Reading a minibinder interface on a Methanosarcina acetyltransferase

A phenylalanine on a loop marks this binding site, beside a helix lined with aromatic and aliphatic side chains. The target is a GCN5-related N-acetyltransferase from Methanosarcina, and the binder is a three-helix minibinder of 69 residues.

Target sequence: MIAATKKPTENYNSGFQLKGGSISPTQIYKRLVAYFMSFKKLPRDAVGAYLLKEWKSIEKENIVLVDETMLPEIFRIHAESFDSETQKKLQKSSKKLRKIFYVIKSRDKIAGYCTYYLKPELSFKGLKKKSVIQSIAIDKKFRGMGYGKKLLEESIKEMKLNGIASVLLYVNVINTPAIKLYEKMSFQVIKEIEEVCGKQEKCYLMELKLT

Starting binder: MTEIEKLFEELDKGEETYESMQRFKDVFLEAMAEMARKAGELSEEEIQKNVEELRNLLLAVINAYFKGQ

All structures and binding effects here are computed rather than measured, and they may be mistaken. Each round makes substitutions in the parent, the best design so far, and compares the variant with it.

Would the F28N variant be preferred over the parent for engaging the target?

Prediction: No, the parent is expected to bind better. F28, on binder helix 2, nestles among target Y29, L32, V33, F36 and L122. The asparagine variant cannot be placed reliably, so its contacts are unknown, but a small polar amide seems a poor substitute for a ring in such greasy surroundings.

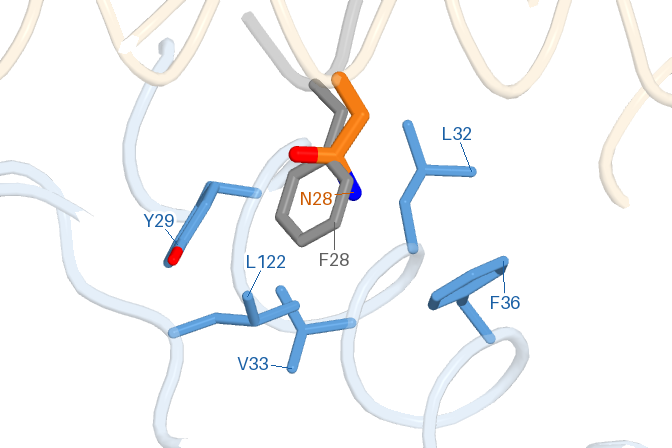
F28N is shown with the old side chain gray, the new one orange, and target Y29, L32, V33, F36 and L122 blue. Dashes in these pictures mark polar contacts in a single prediction; the text goes by what most predictions agree on, which may be fewer bonds.

Does the L54M variant lose or gain affinity relative to the parent?

Prediction: Neither gain nor loss is expected. On binder helix 3, leucine and methionine both rest against target L122, so one hydrophobic side chain apparently stands in for the other. Binder E30 also picks up target F16, to no evident benefit. The parent stays.

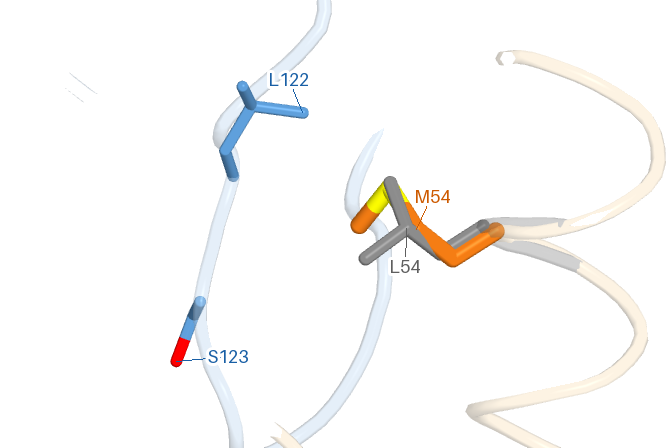
L54M is shown beside target L122 and S123.

Would E3G make the binder better?

Prediction: Probably not; it looks unchanged. E3, early in binder helix 1, has no lasting target contact, and glycine only grazes target G15. Binder M35 loses touch with target F124, but the glutamate itself seems to have offered little to lose. The substitution is not kept.

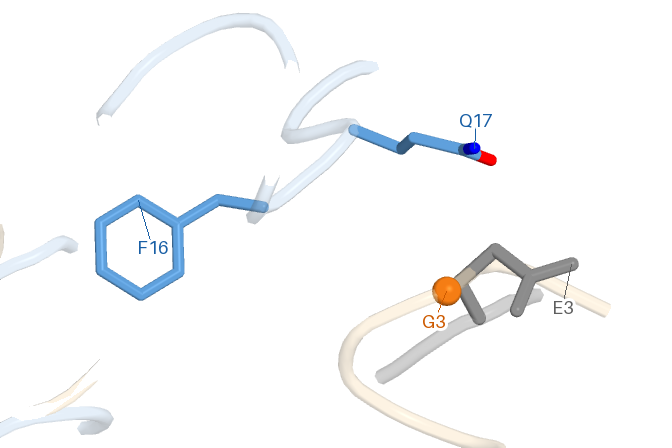
E3G is shown near target F16 and Q17.

Briefly, what does L11F+N50E do to binding?

Prediction: It greatly impairs modelled binding. In the parent, L11 on helix 1 leans on target Y35, while N50 on helix 3 hydrogen-bonds to the backbone of target K125 and touches G126. The variant has no dependable bound structure. Extra bulk at 11 could be responsible, as could glutamate's inability to donate a hydrogen bond, and this round cannot separate them.

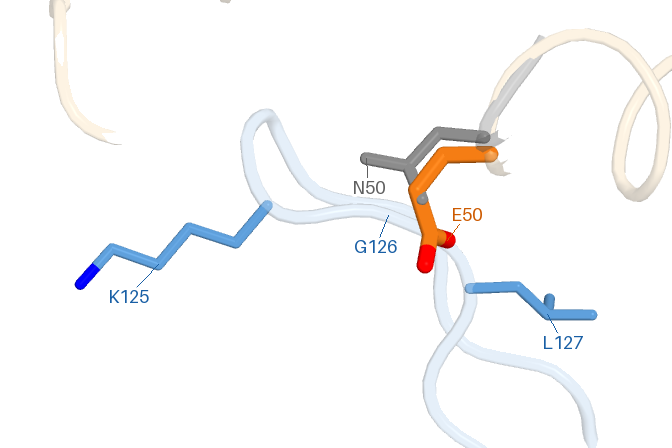
N50E is shown with target K125, G126 and L127.

Is the binder weaker or stronger with E16I?

Prediction: Neither, as computed. Binder E16, in the loop after helix 1, hydrogen-bonds to target Y35, touches F39 and forms a salt bridge with K41. Isoleucine keeps only F39. New contacts from binder A36 to target F124 and from binder L57 to target V47 may compensate, or the polar links may be worth little in competition with water. The parent is retained.

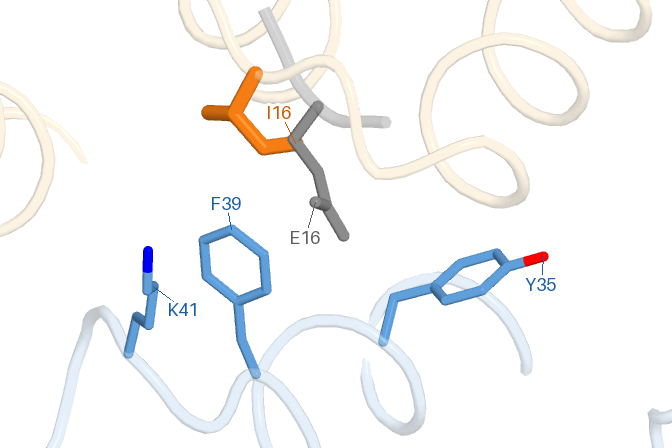
E16I is shown with target Y35, F39 and K41.

Does M32Q improve complementarity at the interface?

Prediction: Yes, predicted binding improves. On binder helix 2, methionine lies against target Y29, whereas glutamine meets the loop phenylalanine, target F124. Binder A36, M21 and E53 gain target F124, Y35 and L127 respectively, while binder E34 leaves target P25. A polar side chain of similar length may settle better beside the target loop. This variant becomes the parent.

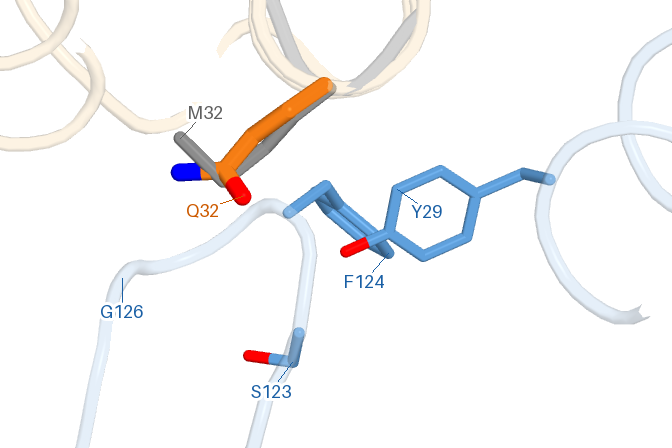
M32Q is shown with target Y29, S123, F124 and G126, the old binder laid onto the new pose.

Would the M35V variant be preferred over this parent?

Prediction: Yes, it is expected to bind better. M35, on binder helix 2, contacts target T26, Y29 and F124. Valine keeps both aromatic partners and meets P25 in place of T26. The binder shifts, its E34 regaining target P25 and its M21 leaving target Y35. A compact hydrophobic side chain may let the helix seat more comfortably. M35V joins M32Q in the parent.

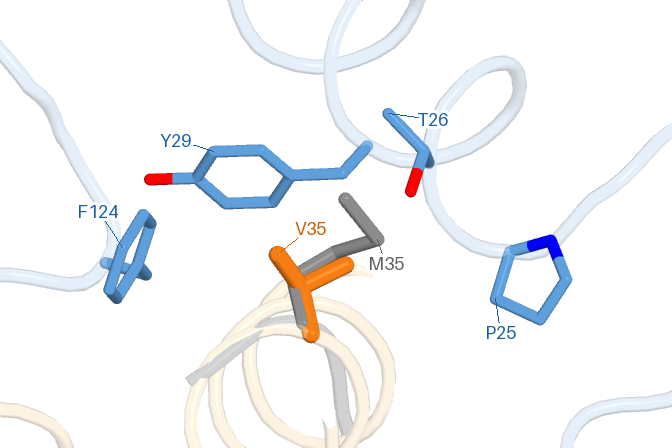
M35V is shown with target P25, T26, Y29 and F124, the old binder overlaid on the new pose.

Does F8E+F24V lose or gain affinity relative to the parent?

Prediction: It loses a great deal of predicted affinity. F8, on binder helix 1, covers target R31 and L32, whereas glutamate forms a salt bridge with R31. F24, on binder helix 2, touches target L32, Y35 and F36, and valine reaches only F36. The binder moves, losing its D12 salt bridge to target R31 and its E16 hydrogen bond to target Y35. The new charge pair probably cannot repay the loss of both rings, though neither substitution is tested alone.

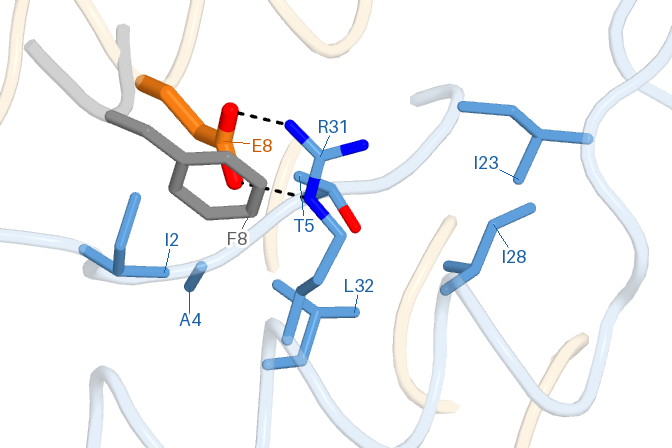
F8E is shown among target residues including I23, I28, R31 and L32.

Would F28N make the current parent better?

Prediction: Probably not; it looks far worse. This time the asparagine on binder helix 2 can be placed. It touches target L32 but gives up Y29, V33, F36 and L122, and binder Q32 slips off target F124. Setbacks in two different parents suggest that this hydrophobic pocket needs filling.

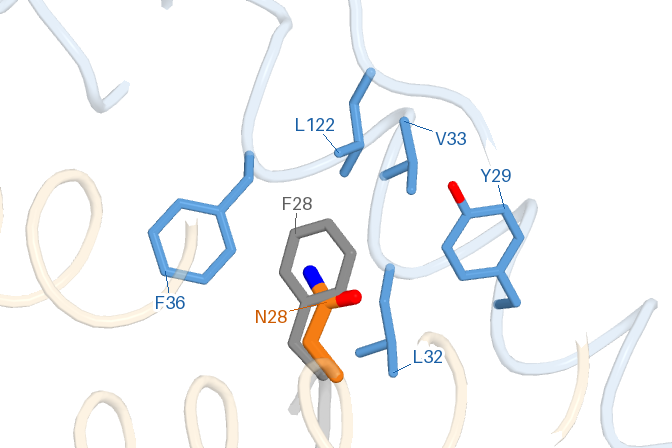
F28N is shown amid target Y29, L32, V33, F36 and L122.

In short, how does F24Y+L54T affect binding?

Prediction: It improves modelled binding. On binder helix 2, tyrosine keeps a ring against target Y35 and F36 but leaves L32. On helix 3, threonine only brushes target L122 and L127, where leucine sat firmly against L122. Elsewhere, binder I4 and F8 gain target I23 and binder L11 gains target R31, while some other contacts lapse. The benefit may come from this resettling of helix 1, but neither substitution can claim it alone. Both enter the parent.

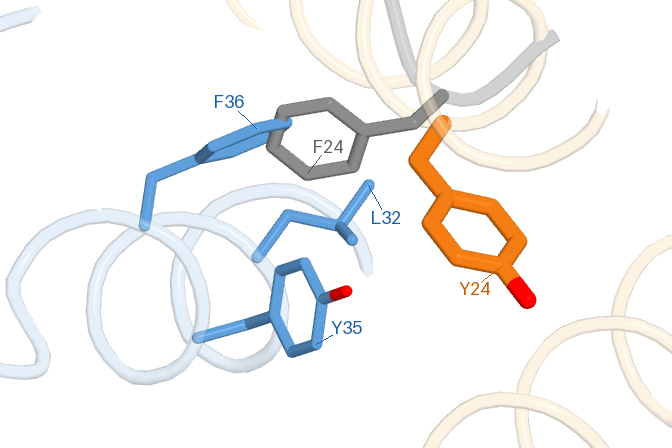
F24Y is shown with target L32, Y35 and F36.

Weaker or stronger: the binder with R37Q?

Prediction: Neither, by the computed comparison. R37, late in binder helix 2, lies against target Y12, and glutamine finds no regular partner. That contact therefore seems dispensable. The parent keeps its arginine.

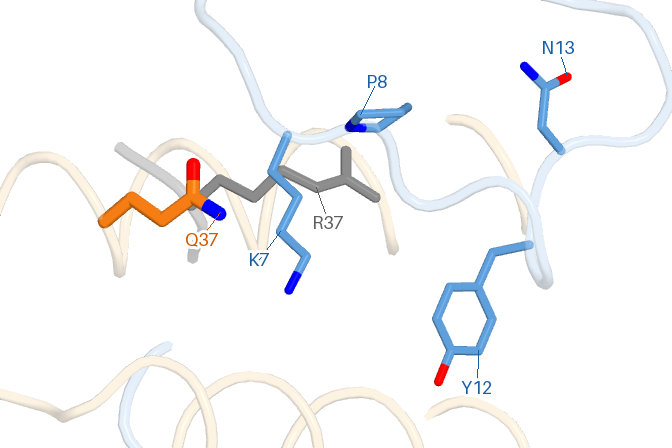
R37Q is shown near target K7, P8, Y12 and N13.

Does L7S improve the fit with the target?

Prediction: No, predicted binding worsens sharply. L7, on binder helix 1, only skims target L32. Serine makes no lasting contact, and binder E30 loses target L18. These small changes do not explain so large an effect. Leucine may help hold the binder's own helices together, a job for which a small polar residue is poorly suited.

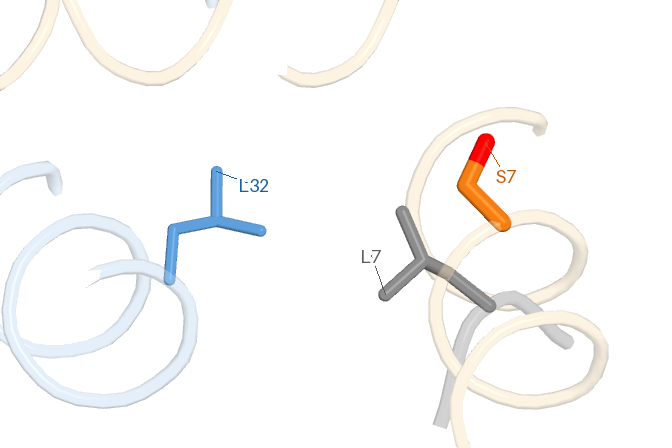
L7S is shown beside target L32.

Would A31E+V35Q be preferred over the parent for engaging the target?

Prediction: No, the parent is expected to bind far better. A31, on binder helix 2, tucks against target I28 and Y29, while glutamate scarcely reaches Y29. One turn along, binder V35 contacts target T26, Y29 and F124, and glutamine meets P25 and F124 as the binder shifts. Longer polar side chains probably fit badly on this close, hydrophobic face, although their separate effects are unknown.

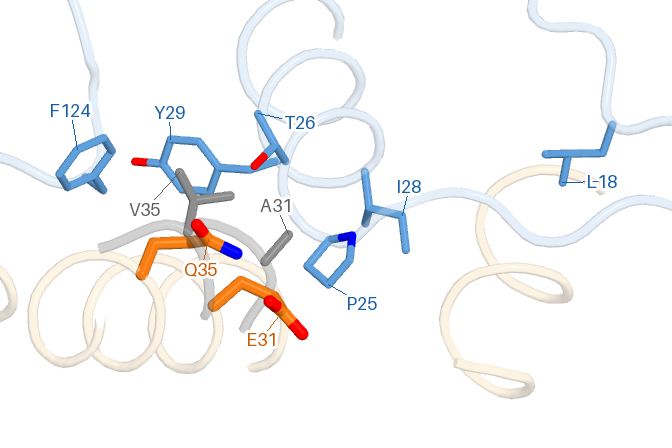
A31E+V35Q is shown with target L18, P25, T26, I28, Y29 and F124.

Does the I4D+V61F variant lose or gain affinity?

Prediction: No gain or loss is expected. On binder helix 1, I4 touches target G20, I23 and I28, and aspartate keeps only I23. On helix 3, phenylalanine retains valine's contacts with target L42 and P43 and adds F36. The binder also repositions. A loss at one site may offset a gain at the other, or both may matter little. Neither is carried forward.

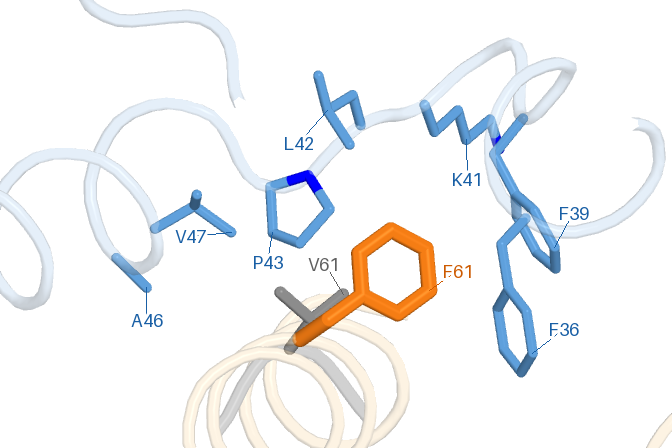
V61F is shown among target residues including F36, L42 and P43.

Would L11F+Q48L make the binder better?

Prediction: Probably not; it looks much worse. On binder helix 1, phenylalanine touches target R31, L32 and Y35, just as leucine does. On helix 3, Q48 has no stable partner and leucine reaches target T9, while binder E34 loses target P25. The contacts hardly account for the drop. L11F has now appeared in two poorly faring pairs, which casts suspicion on it without isolating it.

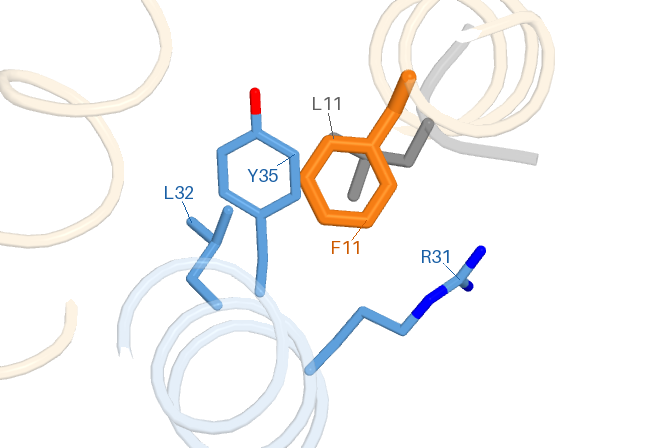
L11F is shown with target R31, L32 and Y35.

Briefly, what does L11Y do to binding?

Prediction: It severely impairs computed binding. Tyrosine at this helix 1 position keeps target Y35 but loses R31 and L32, although binder F8 regains target L32. Here the substitution stands alone. Together with the phenylalanine variants, it suggests that the space suits a branched leucine better than a broad, rigid ring.

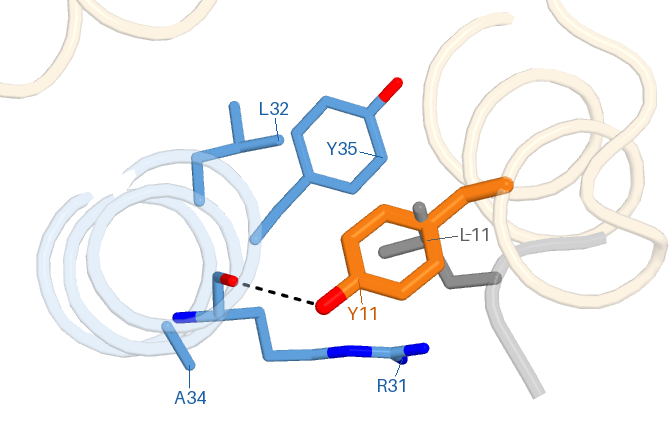
L11Y is shown with target R31, L32, A34 and Y35.

Is the binder weaker or stronger with E3M+F8R?

Prediction: Much weaker, as modelled. On binder helix 1, E3 touches target F16 and F8 lies against target I23, I28 and R31. Neither replacement holds a contact. The binder shifts, and its E16 and M21 part from target Y35. Arginine removes a hydrophobic ring and brings positive charge near target R31, making it the likelier cause, but the pairing leaves that unproven.

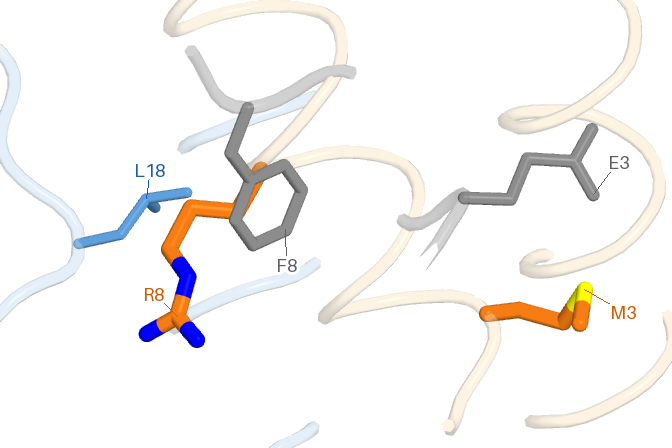
E3M+F8R is shown with target L18, the old binder superimposed on the new pose.

The best design overall carries F24Y+M32Q+M35V+L54T. It is predicted to bind far better than the starting binder, and its interface is modelled with confidence.

Final binder: MTEIEKLFEELDKGEETYESMQRYKDVFLEAQAEVARKAGELSEEEIQKNVEETRNLLLAVINAYFKGQ

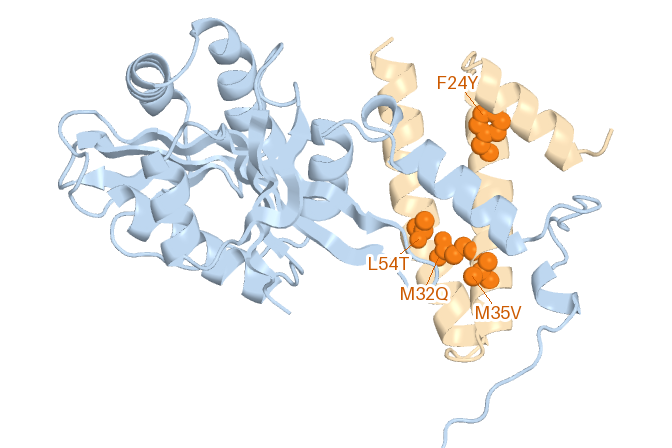
The whole final complex is shown with the target pale blue, the binder pale orange, and side chains that differ from the start as orange spheres.

For this target, the predictions favor a hydrophobic binder face fitted to target I28, Y29, L32, Y35 and F36. Binder F28 anchors it, with leucine at 11 and, on the evidence of paired substitutions, aromatic rings at 8 and 24. Leucine is also favored at binder position 7, perhaps to support the fold. Toward target Y29 and F124, the preferred binder has glutamine at 32, a compact valine at 35 and probably a small residue at 31. Tyrosine at 24 and threonine at 54 are favored as a pair.

Polar links from binder D12, E16, E41 and N50 surround this core, though those of E16 appear replaceable, as do the side chains at binder positions 3 and 37. The predictions advise against small polar residues at binder positions 7 and 28 and aromatic rings at 11. With less certainty about individual causes, they also disfavor charge at 8, a small side chain at 24, and long polar side chains at 31 and 35 together.